Student: The target is an ASCH domain-containing protein, with this sequence: MTAMLEELRDCVPLTAESTAARFAAQEWTPGGKPRDGVETSWRKDGVRGWIQTFRSGIVRVSFAVWIRDVDESGYFDDVDAVYEEGELALAGFLPEIDNSSFAGHLSEAELTASERDEFIAARKWVLDGRILTAGVVQQDTDLPVMVVVSLEEPAPALT

The starting nanobody, numbered sequentially along its chain, is: QVQLQESGGGLVQAGGSLRLSCAASGRLSDNTVMGWFRQAPGKEREFVAAIYWSSGSTYDADSVKGRFAISRDNAKNTVYLQMNSLKPEDTAVYYCAAQLGRRRLRRPESYDYWGQGTQVTVSS

Predicted starting complex, target first:
């Protein structure tokens, strides 16, 4: 999936339309349920990619590179062990970023307080004025734990 | 800035029961996890129980499983620890703790906010 991140560096502006076009050009499989004529869900080689557009107009492109589904109970029987597995998976993935064609353009950045609350563990960089994040997440206690890599435009400056 | 205030500690005979309360003030999030920890003299602080604020899912330490139950009352911003079948080895200062994220539940380092503690003493 780092090849797709490299393709997105040339995507100026980063829009839902331009991003979807790059997914298609890189032979990702669309989900088949476009929103306003744009495919937002994509798959290739076991990796899920998706495009989010926020009310501010900010576009985020995300990739799930590791997924741990809930146990048969519908939750995790030992959630701390699963969070640890996710942290190890994140650490095991970081060399793909470090060995990427864009690694020389990365500048490490600090997480905000809200980002620290959102992720079990994360790393953050600036890439060509955009924000690259790789982190361990769980949206709710009955949902999978995942390692997600995201690229997004920074929020506009306030006031 | 979450402030936590424990209550309900005291002296109780072995086999007895107590209910601890922890009132939270300030802003909680949907990602909040509330926990109970305890520390006996000369020992490290140990995990007792945790509850996910939004879903109500709970996790207990093996040493208290079946005897203690964590619960919450969202309307009162309060978590409880019901302690039954108390033993002398349950004697400790009990701390309420909160994390606004979803980090490991059993690690004290995951929790950003702590109460001042309430003493529980179980006599033989």
């Amino acid at each position: 999936m780092t090849a797709m991140l490299e393709e997105l560096r040339d995507c100026v502006p980063l829009t839902a339309e331009s991003t979807a076009a790059r997914f298609a050009a890189q032979e990702w499989t669309p989900g088949g349920k476009p929103r306003d004529g744009v495919e937002t869900s994509w798959r290739k080689d076991g990796v899920r990619g998706w495009i989010q557009t926020f009310r501010s107009g900010i576009v985020r492109v995300s990739f799930a590179v590791w997924i741990r589904d809930v146990d048969e109970s519908g939750y995790f029987d030992d959630v701390d062990a699963v969070y640890e597995e996710g942290e190890l998976a994140l650490a095991g993935f970081l060399p793909e970023i470090d060995n990427s064609s864009f690694a020389g353009h990365l500048s490490e950045a600090e997480l905000t307080a809200s980002e620290r609350d959102e992720f079990i563990a994360a790393r953050k960089w600036v890439l060509d004025g955009r924000i690259l994040t790789a982190g361990v997440v769980q949206q709710d206690t009955d949902l999978p734990v995942m390692v997600v890599v995201s690229l997004e435009e920074p929020a506009p400056a306030l006031t | 800035q979450v402030q936590l205030q424990e209550s309900g500690g005291g002296l109780v005979q072995a086999g007895g029961s107590l209910r601890l309360s922890c009132a939270a003030s300030g802003r909680l999030s949907d990602n909040t996890v509330m926990g109970w920890f305890r520390q006996a003299p000369g020992k490290e602080r140990e995990f007792v129980a945790a509850i996910y604020w939004s879903s109500g899912s709970t996790y207990d330490a093996d040493s208290v499983k079946g005897r203690f139950a964590i619960s919450r009352d969202n309307a009162k911003n309060t978590v409880y620890l019901q302690m039954n079948s108390l033993k002398p080895e349950d004697t400790a200062v009990y701390y309420c703790a909160a994390q606004l994220g979803r980090r490991r539940l059993r690690r004290p380092e995951s929790y950003d906010y702590w109460g001042q503690g309430t003493q529980v003493t179980v006599s033989s």

Tutor: All structures and binding outcomes here come from computational prediction, with nothing measured experimentally.

Student: What does the mutant N31R+Y52F+S57K do?

Tutor: Predicted binding is stronger, making it the incumbent. In CDR1, N31 only grazes target D117 and E118, whereas the longer arginine hydrogen-bonds to the backbone of target Q138. In CDR2, F52 and K57 give up hydrogen bonds to target Y83 and T141, respectively, but both rest against T141, and K57 also meets target Y75. This comparison cannot apportion the gain.

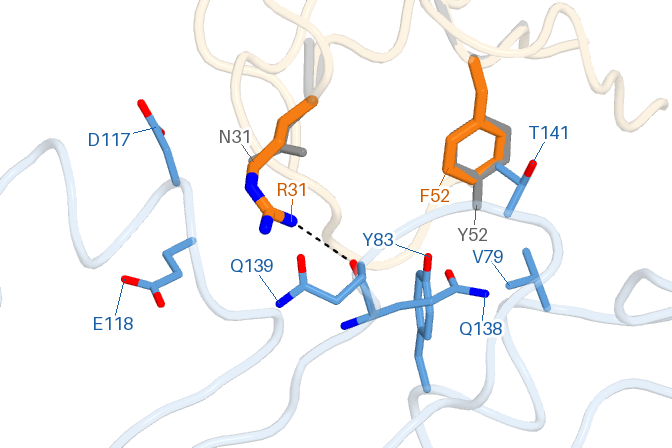
N31R and Y52F near target Y83, D117, Q138 and T141, with old side chains gray, new ones orange and target residues blue. Each close-up shows one of several predicted models, with close polar atoms joined by dashes; the discussion ignores those that don't recur across predictions.

Student: And R102Y+R106A, in CDR3?

Tutor: The calculation favors it, so both replacements join the incumbent. R102 had a salt bridge to target D140 and a hydrogen bond to Q139's backbone; tyrosine instead lies against target Y83 and I120, a plausible hydrophobic seat for a ring. A106 keeps the hydrogen bond to target D80, which uses the binder's backbone and needs no long side chain.

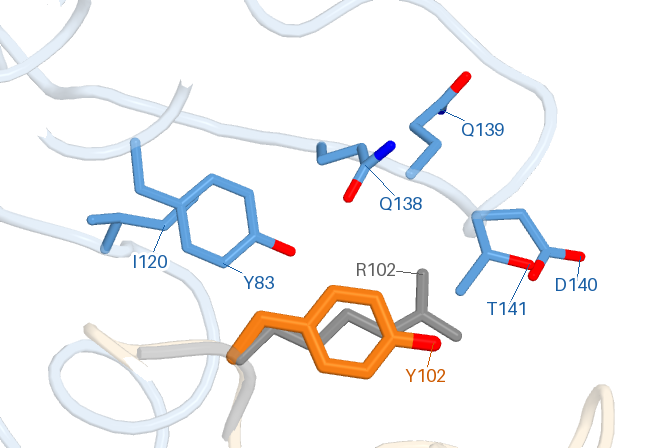
R102Y with target Y83, I120, Q139 and D140.

Student: What about Y102R+L105F?

Tutor: Predicted binding is weaker. Arginine regains the salt bridge to target D140 but leaves Y83 and I120. F105 makes the same contacts with target V79 and D80 as leucine. I suspect the lost tyrosine packing, though the bulkier residue at 105 could contribute.

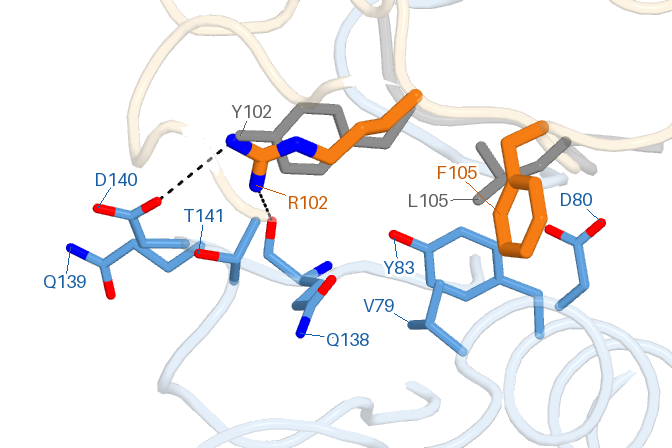
Y102R and L105F with target V79, D80, Y83 and D140.

Student: How does Y102D+R104N+A106Y fare?

Tutor: It is heavily disfavored by the calculation. No reliable pose emerges, so only the old contacts can guide us. R104 lies along a target helix, touching D80, Y83, E84 and E87 and forming salt bridges with D80 and E87. Short, neutral asparagine cannot supply those bridges, while D102 brings negative charge toward an acidic surface. Y106 adds bulk as well.

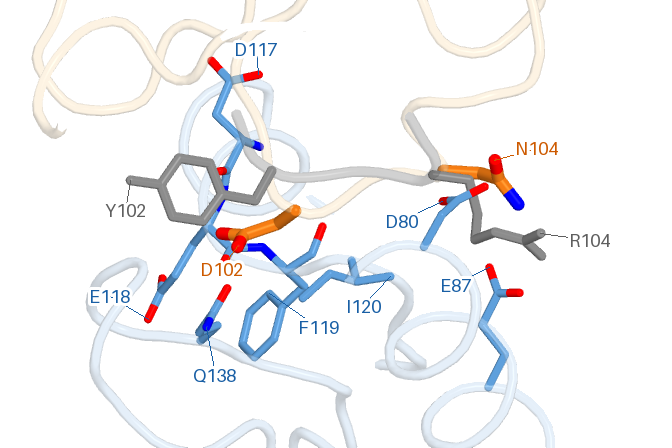
R104N and Y102D, overlaid on the earlier design's pose, with target D80, E87, D117 and I120.

Student: What happens with G101L+R104I?

Tutor: Predicted binding is much weaker. In CDR3, L101 rests on target D117, which glycine only brushed. I104 still touches target D80, Y83 and E84, but the salt bridges vanish. Packing probably cannot substitute for charge there, although replacing a flexible glycine may also strain the loop.

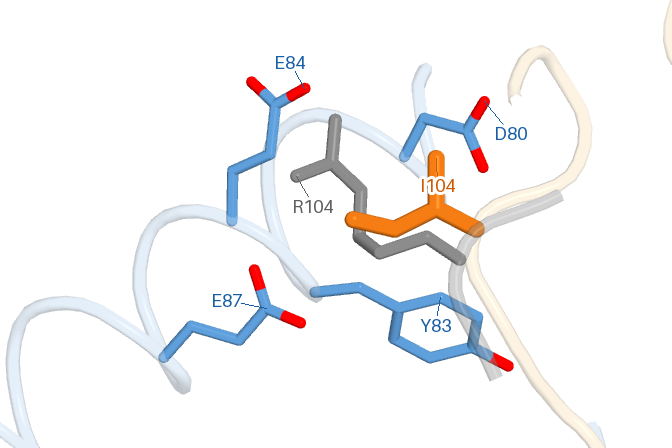
R104I with target D80, Y83, E84 and E87.

Student: And Y102L+R104K?

Tutor: The calculation disfavors this mutant. Lysine keeps the salt bridge to target E87 but loses arginine's bridge and hydrogen bond to D80. L102 sits against target Q138 and D140 instead of Y83 and I120. Preserving charge and hydrophobicity seems insufficient here; side-chain shape may matter too.

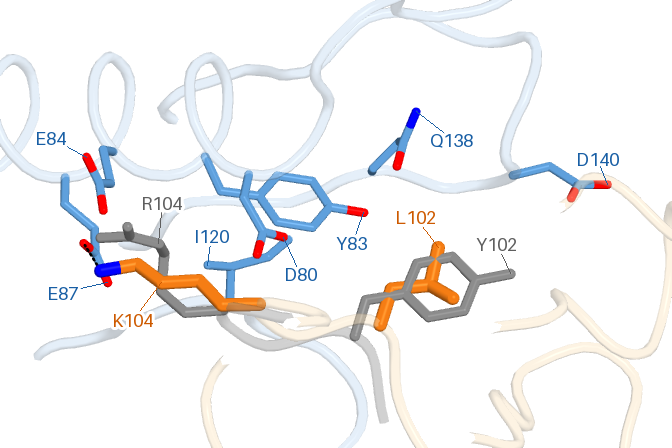
R104K and Y102L with target D80, Y83, E87, I120 and D140.

Student: What does Y59M+R107N give?

Tutor: Predicted binding is essentially unchanged, and the incumbent stays. In CDR2, Y59 hydrogen-bonds to target D78 and touches D78, V79 and D80; methionine retains only D80. In CDR3, N107 loses arginine's salt bridge to target E87, and R104's bridge to D80 also goes. The contacts don't explain why this costs so little, but they caution against treating every salt bridge as essential.

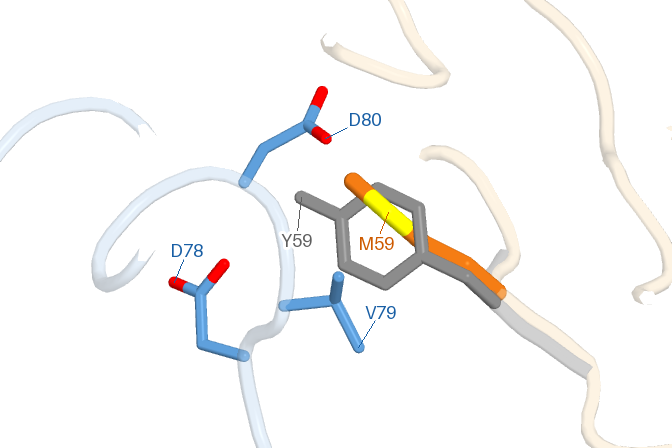
Y59M with target D78, V79 and D80.

Student: How about R31I+R104K+A106L?

Tutor: Predicted binding is far weaker, and the complex cannot be placed with confidence. The incumbent's R31 hydrogen-bonds to the backbone of target D117, Q138 and Q139, which isoleucine's side chain cannot do. That loss may compound the change at 104 and the extra bulk at 106.

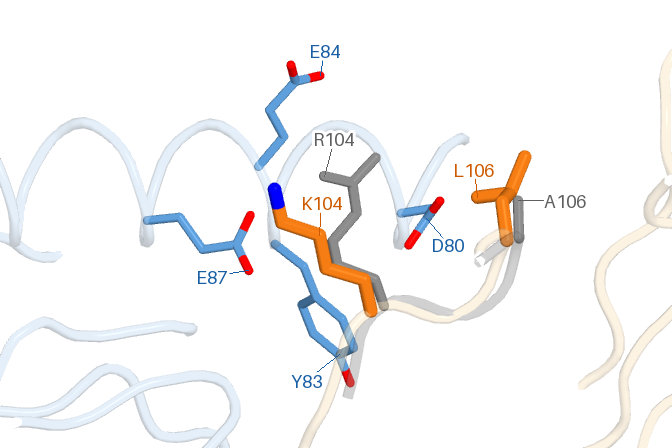
R104K and A106L, overlaid on the earlier design's pose, with target D80, Y83, E84 and E87.

Student: What comes of F52E+L105F?

Tutor: The calculation strongly disfavors it and finds no dependable pose. F52 packs against target V79 and T141, and glutamate would put a charge into that contact, on an already acidic face. L105F appeared earlier in a mutant that kept its pose, so F52E is the likelier cause.

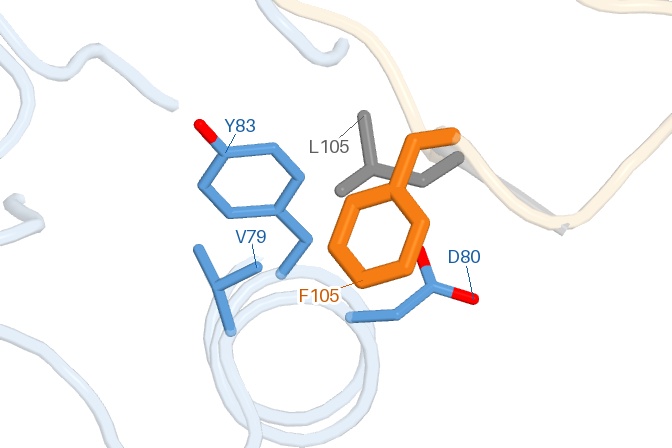
L105F, overlaid on the earlier design's pose, with target V79, D80 and Y83.

Student: And F52Y+K57S?

Tutor: The calculation rates it about level with the incumbent, which is retained. Y52 recovers its hydrogen bond to target Y83 and S57 its bond to T141, while their contacts with target V79 and Y75 go. Since reversing these two early replacements matters so little, N31R may have supplied that first gain.

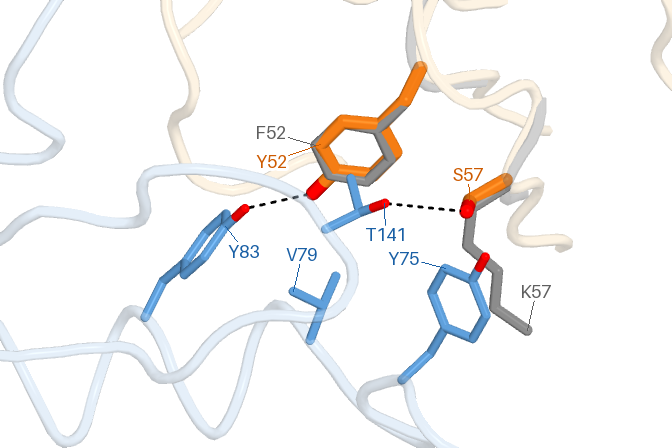
F52Y and K57S with target Y75, V79, Y83 and T141.

Student: What about Y102E+L105P?

Tutor: Predicted binding is much weaker, with no trustworthy pose. Glutamate removes the ring that lay on target Y83 and I120 and adds negative charge. Proline lacks a backbone NH, so it would likely break the hydrogen bond from binder position 105 to target D80. Either could be enough.

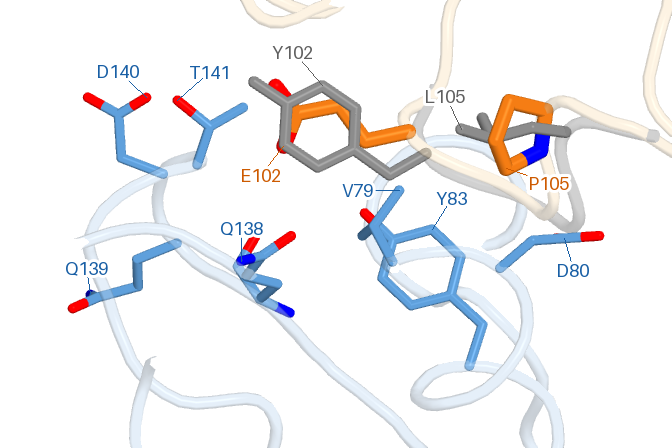
Y102E and L105P, overlaid on the earlier design's pose, with target V79, D80, Y83 and D140.

Student: How does G101D+R107H do?

Tutor: This mutant is sharply disfavored by the calculation, and its placement is uncertain. Aspartate would sit near target D117, inviting repulsion, while histidine probably forfeits R107's salt bridge to target E87. That bridge was lost earlier without evident cost, which points toward G101D.

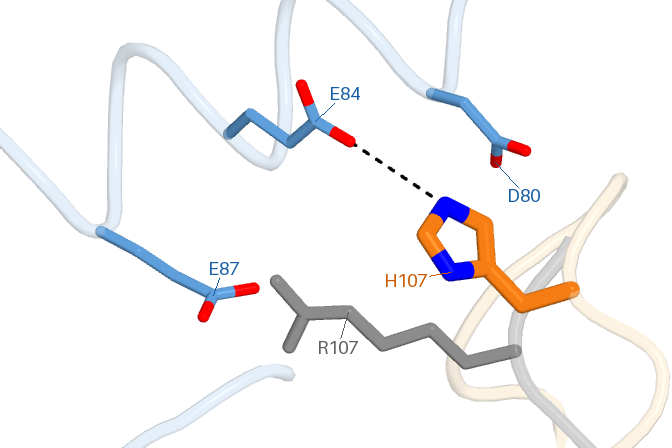
R107H with target D80, E84 and E87.

Student: And R31Q+G101K?

Tutor: Predicted binding is far weaker, again without a convincing pose. Glutamine can donate hydrogen bonds but lacks arginine's reach and charge for the site around target D117, Q138 and Q139. Lysine at 101 might seem a match for D117, yet the loop may have no room for it. Their effects cannot be separated.

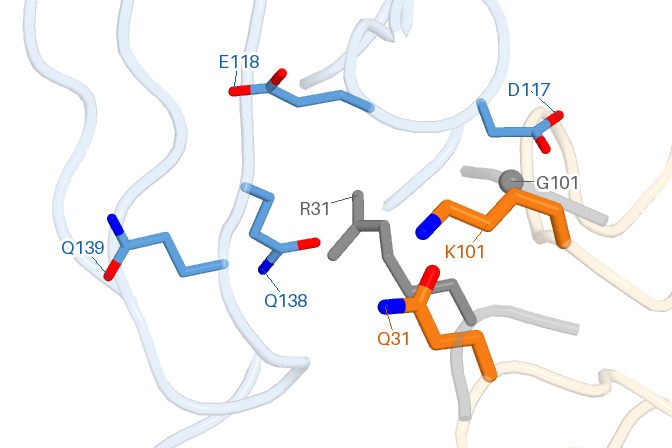
R31Q and G101K with target D117, E118, Q138 and Q139.

Student: What does G101V+L105I do?

Tutor: The calculation disfavors it by a wide margin. V101 only skims target R116 and D117. I105 keeps the backbone bond to target D80 and touches V79, but stops packing against D80; binder F52 and S55 also lose packing. These modest changes hardly explain so large a drop. Both new side chains branch close to the backbone, which may distort CDR3.

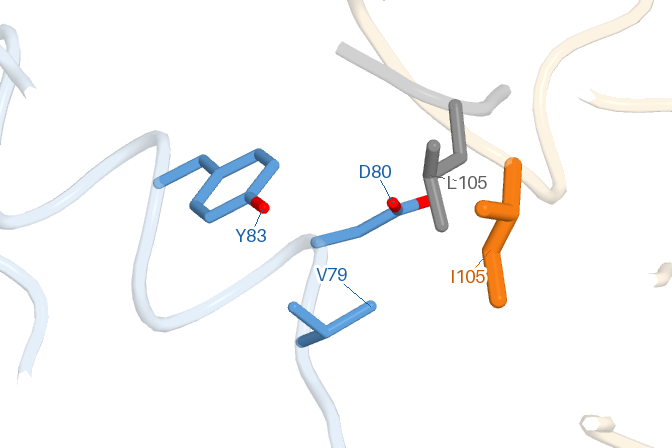
L105I with target V79, D80 and Y83.

Student: How about F52Y+T58S?

Tutor: Predicted binding is stronger, and this becomes the incumbent. Y52 trades contact with target V79 for a hydrogen bond to Y83, and binder Y59 switches its hydrogen bond from target D78 to F76's backbone. CDR2 position 58 makes no lasting target contact before or after. F52Y gave no gain alongside K57S, so keeping K57 or an indirect effect of S58 may matter.

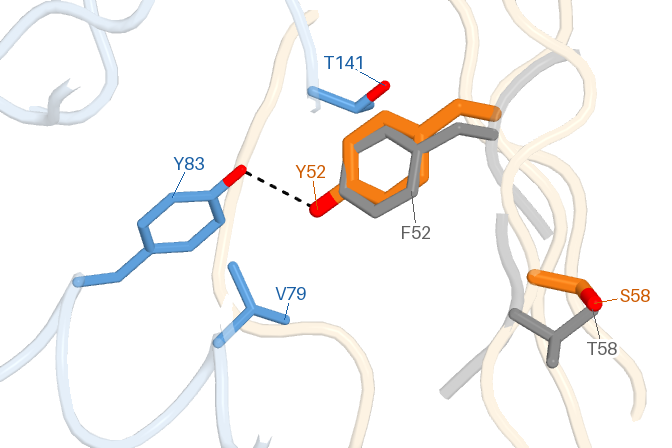
F52Y and T58S with target V79, Y83 and T141.

Student: And S55D+Y59M?

Tutor: It is disfavored by the calculation. In CDR2, D55 keeps the hydrogen bond to target T141 but loses serine's packing there. M59 touches target D80, giving up tyrosine's contacts with F76 and V79. Y59M was tolerated in an earlier mutant, so the added negative charge is my suspect, though the background differs.

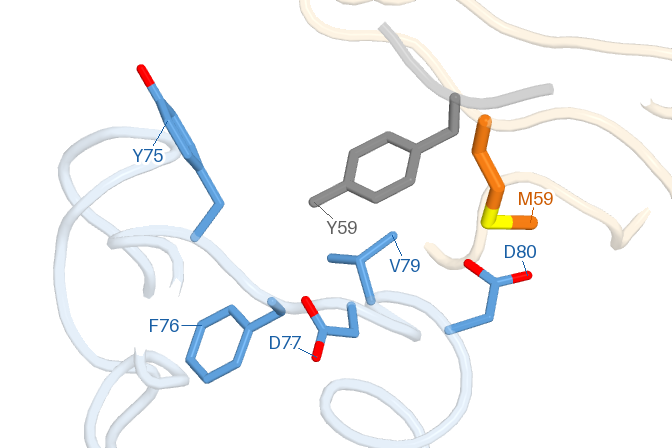
Y59M with target F76, V79 and D80.

Student: Which design comes out best overall?

Tutor: The one carrying N31R+S57K+T58S+R102Y+R106A, with position 52 back to tyrosine. Its predicted binding is much stronger than the starting nanobody's, and its interface is modelled with confidence. Its sequence is: QVQLQESGGGLVQAGGSLRLSCAASGRLSDRTVMGWFRQAPGKEREFVAAIYWSSGKSYDADSVKGRFAISRDNAKNTVYLQMNSLKPEDTAVYYCAAQLGYRRLARPESYDYWGQGTQVTVSS

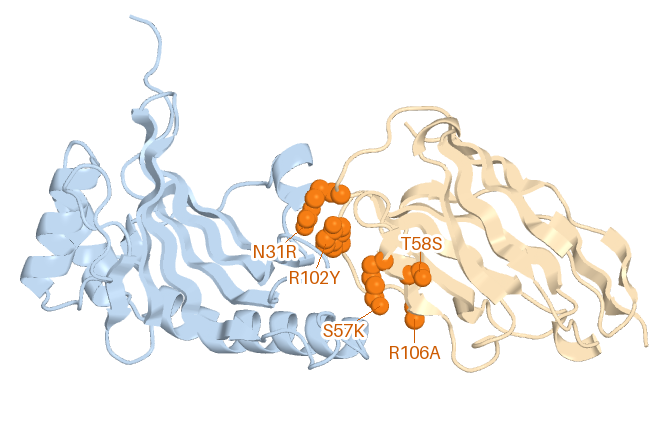
The final complex, with the target pale blue, the binder pale orange and side chains that differ from the start as orange spheres.

Student: What does this target want from a binder?

Tutor: The predictions favor arginines at two sites on its acidic face: binder R31, reaching the backbone of target D117, E118, Q138 and Q139, and binder R104, finally forming salt bridges with target E84 and E87. They favor tyrosine at 102 against target Y83, leucine at 105 against V79 and D80, and backbone hydrogen bonds from 105 and 106 to D80, with alanine sufficient at 106. In CDR2, an aromatic residue at 52 and serine at 55 suit target T141, while 57, 59 and CDR3's 107 appear more forgiving.

Keep glycine at 101, since every mutant replacing it has much weaker predicted binding. Avoid new acidic side chains at the interface, proline at 105 and substitutes for R31 or R104. Because replacements always came in groups, these preferences for single positions remain inferences.